# Reading a minibinder interface, one substitution at a time

The target, a Sel1 repeat family protein from a Candidatus Competibacteraceae bacterium (possibly one domain of it): MNAPRPAGLALLALIVTASCEAPEPAMMPVILPPAPEVQRQAETGEAAAQFALAQYHLGDKDPAVMLRWLRASACQGDPLAQVSLGVLYDAGDRVYQDRIEAYLWFSWAAQQGNSEAAQFAVDLKTAMADDERAFAETLLQDGWLAMLDCRTQ

The starting design, a 65-residue minibinder: MARRPEDDALPPDERARAEHDDYVAAKAAMRERHGLSPLRPGPGLPGSDDLTLDERTEVRAERAR

In silico complex, binder last:
């Protein structure tokens, strides 16, 4: 009951307050139906639908579809998508490892108040090669949206 | 990197792959222009030493064929 910070749970708080009667499957990882409505909402630019569609593709061996939707959502400022991309690129999970890109995504989410992203950015900064760190810090001043390919979405 | 018109004719999943490959190539070129270290393959990609147990088993089976 962390009542002072309900923002992330506000969409779900009414459901949780009736938890005894509420079906548990409605709160499972398939948050949005994978129906054509989710596809259409993602294609019309709704960031939550884009993130949900990316989650549907999390298990794909080829990450390309997942990344396309994650990036679309993250470029709109969705901090969950941004943290997800940061984690993927820092680990090199089915991608070429790119700590510059990871750092930029974590830094963006941190600027929006995501404290976990702020900690990820701090930890990553100490792990980055000196050339990568210096370059990423330069990008944060200017040009980082173009580096993340957000200006073409 | 601008989208190529020929990619618009691909099925959606193949188009996403082509876009991703172009993005990787653009980042690699940018790193080279700025004298940065090249991109490193993550676990499960060719040239990586950081395979998971399952991925190491899969790679070994592939090589044994």
């Amino acid at each position: 009951m962390n009542a002072p910070r309900p923002a992330g749970l506000a969409l779900l708080a009414l459901i949780v307050t009736a938890s005894c009667e509420a079906p548990e499957p409605a709160m499972m990882p398939v948050i949005l139906p994978p129906a054509p409505e989710v596809q259409r909402q993602a294609e019309t630019g709704e960031a939550a639908a884009q993130f949900a569609l990316a989650q549907y593709h999390l298990g794909d061996k080829d990450p390309a579809v997942m990344l396309r939707w994650l990036r679309a959502s993250a470029c709109q400022g969705d901090p969950l998508a941004q943290v997800s991309l940061g984690v993927l690129y820092d680990a090199g999970d089915r991608v070429y490892q790119d700590r510059i890109e990871a750092y930029l995504w974590f830094s963006w989410a941190a600027q929006q108040g995501n404290s976990e992203a702020a900690q990820f950015a701090v930890d990553l900064k100490t792990a980055m090669a000196d050339d990568e760190r210096a370059f990423a810090e330069t990008l944060l001043q200017d040009g980082w949206l173009a580096m993340l390919d957000c200006r073409t979405q | 990197m601008a989208r190529r018109p020929e990619d618009d004719a691909l099925p959606p999943d193949e188009r996403a792959r082509a876009e991703h490959d172009d993005y990787v190539a653009a980042k690699a070129a940018m790193r080279e222009r700025h004298g940065l270290s090249p991109l490193r393959p993550g676990p499960g990609l060719p040239g990586s030493d950081d395979l998971t147990l399952d991925e190491r088993t899969e790679v070994r089976a592939e090589r044994a064929r």

The binder's second helix lies across the target's helices, meeting charged residues such as R68, D98, E101 and E132 and the nonpolar F135 and M147. The binder loop that follows runs beside a target loop containing Y96. All structures and binding effects described here are computed, and none has been measured.

Each round makes one substitution in the working design, the best binder so far, and is compared with it.

## Round 1: R31M

Problem: Binder R31, in the second helix, forms salt bridges with target D98 and E132. Can methionine, long but uncharged, take its place?

Solution: R31M is predicted to be severely damaging, and the model finds no reliable binding pose. The two acids probably need a positive partner. R31 stays.

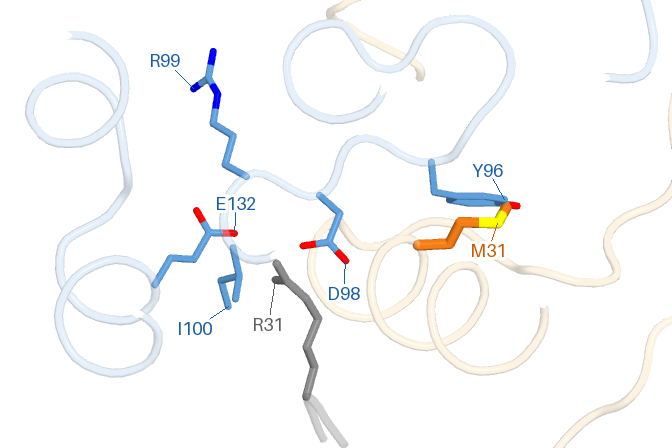
R31M overlaid on the earlier pose near target D98 and E132, with the old side chain gray, the new one orange and target residues blue. Throughout, dashed lines are the polar contacts of just the one model drawn; the text counts only contacts that most of the models share.

## Round 2: L36N

Problem: Binder L36, in the loop, rests against target D131 and F135. What happens with asparagine, similar in size but polar?

Solution: Predicted affinity decreases sharply, and no convincing complex emerges. An amide is likely a poor replacement for leucine's nonpolar surface against the aromatic ring. L36 is kept.

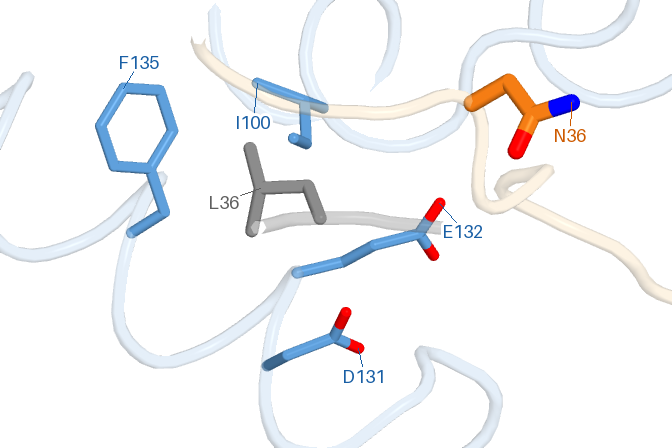
L36N overlaid on the earlier pose near target D131 and F135.

## Round 3: Y23R

Problem: From the second helix, binder Y23 packs against target R71, E101, L148 and D149, and hydrogen-bonds to E101 and the M147 backbone. Would arginine suit this mostly charged neighborhood?

Solution: Y23R is predicted to be tolerated, without benefit, so Y23 remains. Arginine forms salt bridges with target E101 and D149 but lies against the positive R71. Gains and losses may cancel.

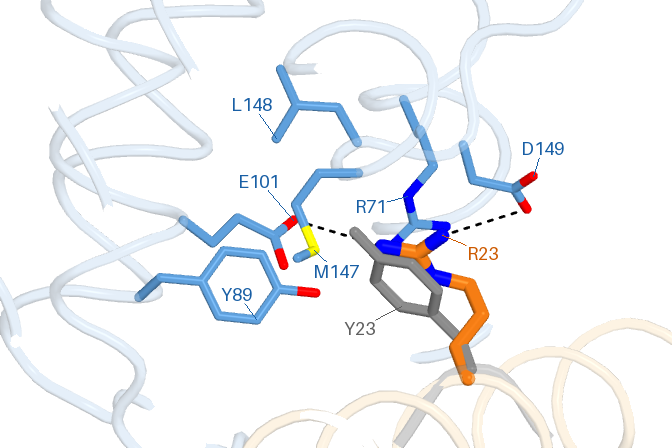
Y23R among target R71, E101 and D149.

## Round 4: L53F

Problem: Binder L53, in the third helix, has no consistent contact with the target. Does a larger, aromatic side chain make a difference?

Solution: Predicted affinity is essentially unchanged. Phenylalanine finds no lasting contact either, which probably explains why. The working design keeps L53.

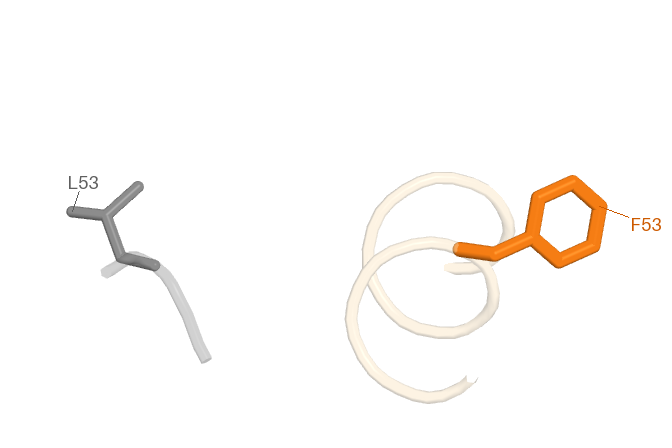
L53F, with the old binder overlaid on the new pose and no target residue close enough to draw.

## Round 5: D13E

Problem: Binder D13, early in the second helix, only grazes target V65. What does one more methylene group do?

Solution: The model finds the variant about equally likely to bind, and it is not adopted. Glutamate packs against target V65, while binder Y23 loses touch with target L148, perhaps an even trade.

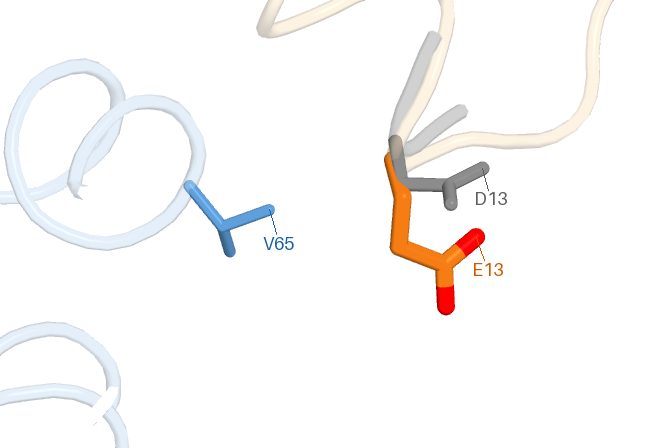
D13E beside target V65.

## Round 6: K27R

Problem: Binder K27, in the second helix, packs against target D98 and forms salt bridges with D98 and E101. Is arginine interchangeable with it?

Solution: K27R is predicted to be damaging, so lysine stays. Both salt bridges survive and arginine reaches target M147, but binder Y23 loses its hydrogen bond to the M147 backbone and its contact with target L148. The bulkier tip may crowd its neighbor.

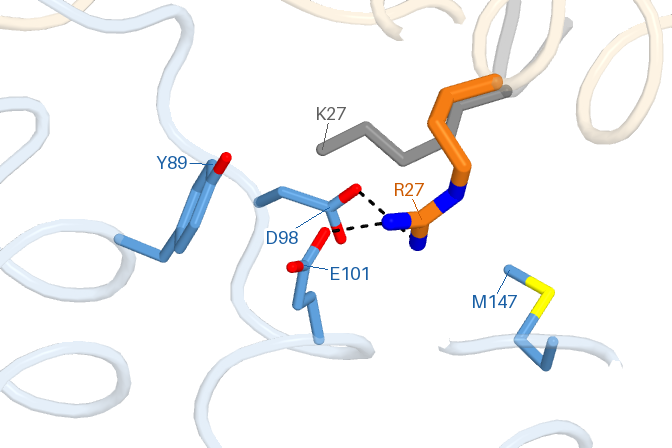
K27R near target D98, E101 and M147.

## Round 7: L36R

Problem: Binder L36 touches the acidic target D131 as well as F135. Could a positive charge make use of that acid?

Solution: By the model, the variant is far less likely to bind and has no dependable pose. Any attraction to the acid apparently cannot replace leucine's packing. L36 is retained.

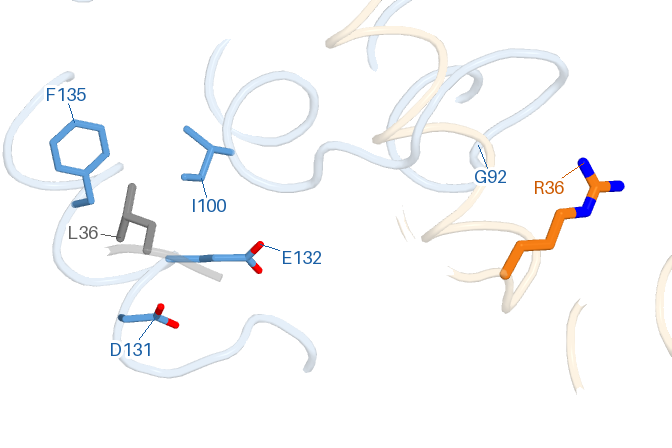
L36R overlaid on the earlier pose near target D131, E132 and F135.

## Round 8: L39K

Problem: Binder L39, in the loop, lies against target Y96 and D98. How does lysine fare between a ring and an acid?

Solution: Predicted affinity decreases steeply, with no trustworthy pose. Nonpolar cover for target Y96 may matter more than another charge near D98, which already pairs with binder K27 and R31. L39 stays.

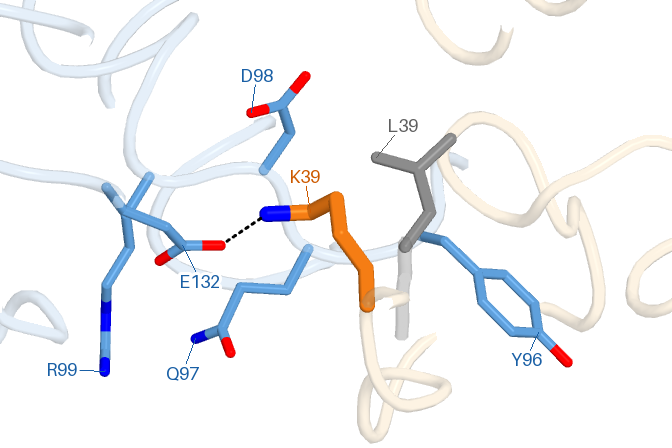
L39K near target Y96 and D98.

## Round 9: R40Q

Problem: Binder R40, in the loop, makes a backbone-to-backbone hydrogen bond with target Q97. Does switching its side chain to glutamine matter?

Solution: R40Q is predicted to be advantageous and enters the working design. The bond persists, binder P43 gains a backbone hydrogen bond with target R94, and binder P46 packs against target P63 and R94. The benefit may be indirect, through how the loop settles.

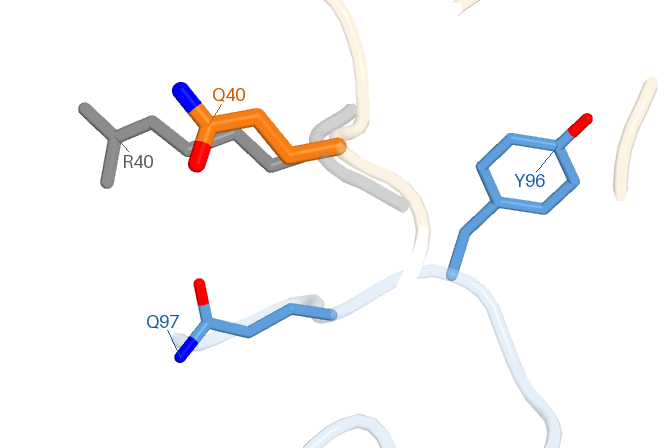
R40Q beside target Y96 and Q97.

## Round 10: L36Y

Problem: Binder L36 still sits against target D131 and F135. Would tyrosine's ring pair with that phenylalanine?

Solution: The substitution is predicted to be very damaging, and the model cannot place the binder with confidence. Tyrosine may be too bulky or its tip too polar, so leucine remains.

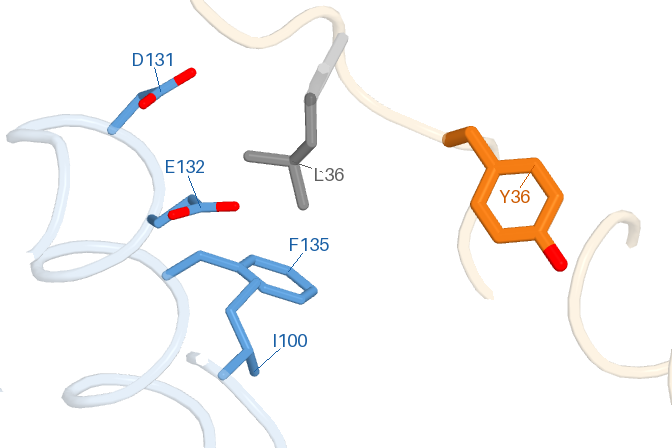
L36Y overlaid on the earlier pose near target D131 and F135.

## Round 11: L39Q

Problem: Binder L39 packs against target Y96 and D98. What about glutamine, which is polar but carries no charge?

Solution: Predicted affinity decreases, and L39 is kept. Glutamine still touches target Y96 and hydrogen-bonds to D98, but binder Y23 parts from target L148, and binder P46 from target P63 and R94. As with lysine, a polar group seems to seat the loop less well than leucine does.

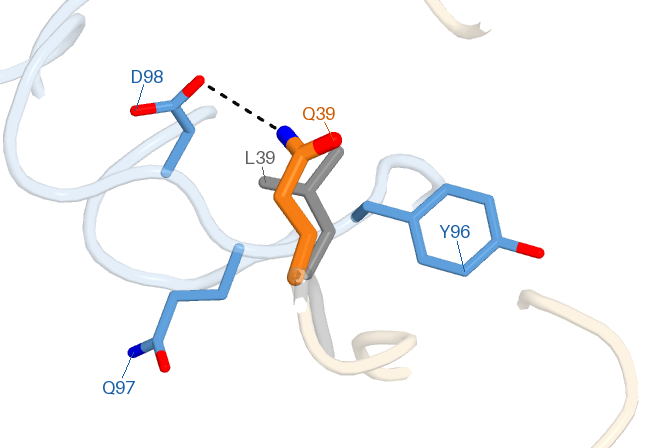
L39Q near target Y96 and D98, with the old binder overlaid on the new pose.

## Round 12: Q40H

Problem: Binder Q40 holds target Q97 through the backbone. Can histidine serve equally?

Solution: The variant is less likely to bind, by the model, so Q40 stays. The backbone bond remains, but binder P43 loses contact with target G92, possibly reflecting a small change in loop shape.

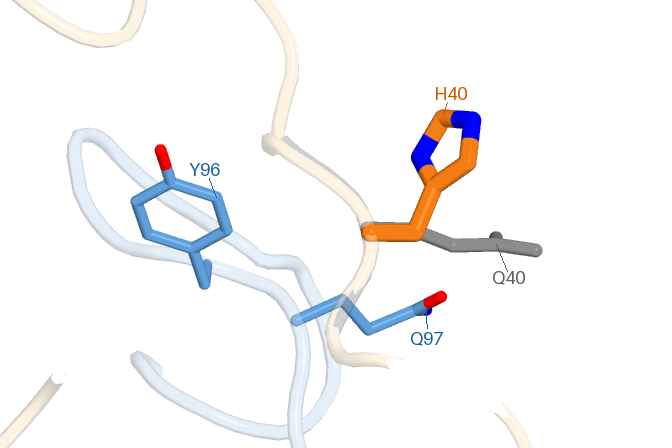
Q40H beside target Y96 and Q97.

## Round 13: G42L

Problem: Binder G42, in the loop, shares a backbone hydrogen bond with target V95. What follows from giving it a leucine side chain?

Solution: G42L is predicted to be damaging and is dropped. Leucine only brushes target A91 and G92. The backbone bonds from binder positions 42, 40 and 43 to target V95, Q97 and R94 disappear, as does binder P43's contact with target G92. Glycine probably allows a close approach that leucine prevents.

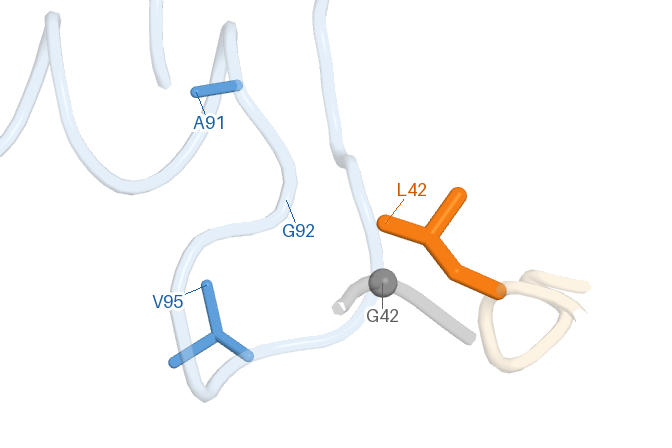
G42L near target A91, G92 and V95.

## Round 14: Q40A

Problem: The contact between binder Q40 and target Q97 uses only backbone atoms. Is alanine enough?

Solution: Predicted affinity decreases, and glutamine is retained. The backbone bond is intact, so the contacts do not explain this result.

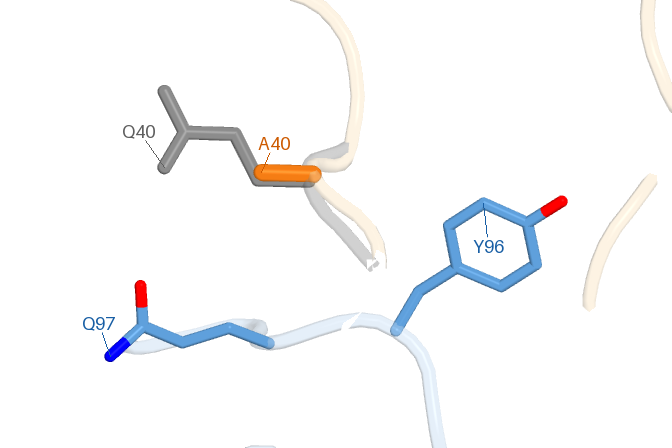
Q40A beside target Y96 and Q97.

## Round 15: L36N

Problem: Binder L36 packs against target D131 and F135, now in a loop carrying Q40. Does asparagine behave differently in this setting?

Solution: Once more the model makes binding far less likely and offers no reliable pose. The apparent need for leucine's packing persists, and L36 stays.

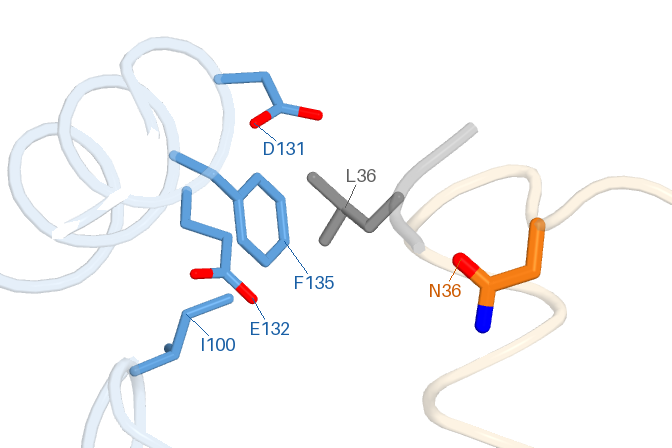
L36N overlaid on the earlier pose near target D131, E132 and F135.

## Round 16: R31V

Problem: Binder R31 bridges target D98 and E132. How does a short, branched valine compare?

Solution: A large loss of affinity is predicted, with no credible pose, so R31 remains. Methionine and valine differ in shape but both lack charge, which points to the lost salt bridges as the cause.

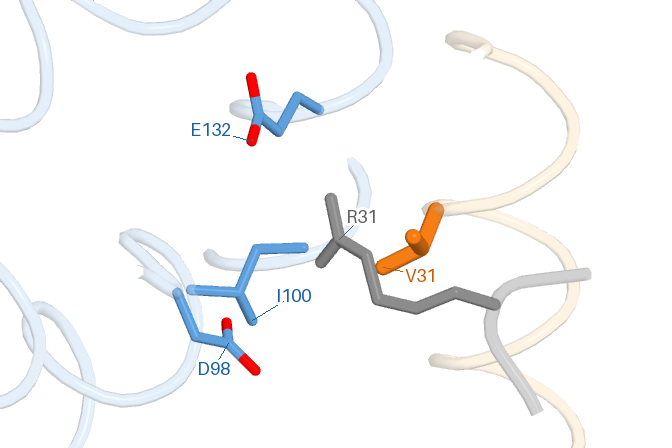
R31V near target D98 and E132.

## Round 17: R56L

Problem: Binder R56, in the third helix, makes no sustained contact with the target. What does a nonpolar leucine do here?

Solution: Predicted affinity increases, and R56L joins the working design. The pose shifts, with leucine lightly touching target L58, V87, L88 and R94. Binder Y23 gains a hydrogen bond to target R71, binder G44 bonds backbone-to-backbone with target A91, and binder L45 packs against A91. Binder G42 and P43 give up their links to target V95, G92 and R94. Removing a long, charged side chain may let the third helix approach this largely nonpolar patch.

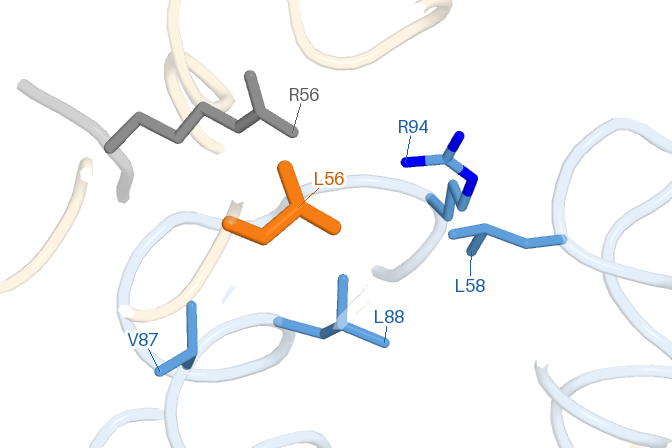
R56L near target L58, V87, L88 and R94, with the old binder overlaid on the new pose.

## Round 18: Y23R

Problem: In the shifted pose, binder Y23 hydrogen-bonds to target R71 and E101 and packs against both and D149. How does arginine fit now?

Solution: It is again predicted to be tolerated, with no gain, and Y23 is kept. A salt bridge with target D149 is plausibly offset by lost hydrogen bonds and repulsion from target R71.

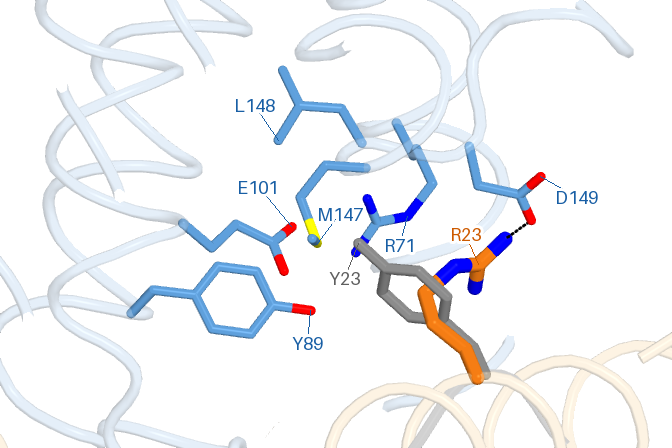
Y23R near target R71, E101 and D149.

## The final design

The best design carries R40Q and R56L: MARRPEDDALPPDERARAEHDDYVAAKAAMRERHGLSPLQPGPGLPGSDDLTLDELTEVRAERAR

Its interface is modelled with confidence, and it is predicted to be far more likely to bind than the starting design. The third helix now takes part: binder L53 packs against target F51, Q55, L58, L70 and S84, while binder T57, R60 and A61 meet target F120. Binder R60 also forms a salt bridge with target D90.

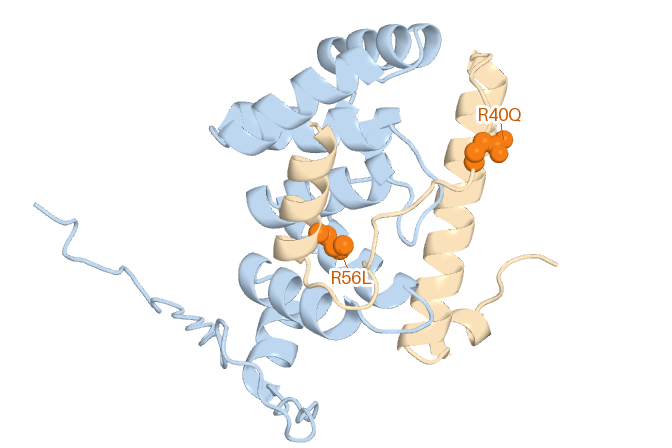
The final complex, with the target pale blue, the binder pale orange and the side chains that differ from the start as orange spheres.

## What this target wants from a binder

The predictions favor positive charges facing target D98, E101 and E132, supplied by binder R31 and K27, with lysine preferred to arginine at 27. They favor leucine at binder positions 36 and 39, against target F135 and Y96, even with acids close by.

In the binder loop, glutamine does best of the residues tried at 40, and glycine beats leucine at 42, at least before the pose shift. Leucine is preferred to arginine at binder position 56, facing target L58, V87 and L88. Binder position 23 accepts tyrosine or arginine, and 13 either acid. Position 53 was varied only before it joined the interface, so its tolerance may no longer hold.

The predictions argue most strongly against removing the charge at binder position 31, placing polar, charged or bulky residues at 36, and putting lysine at 39.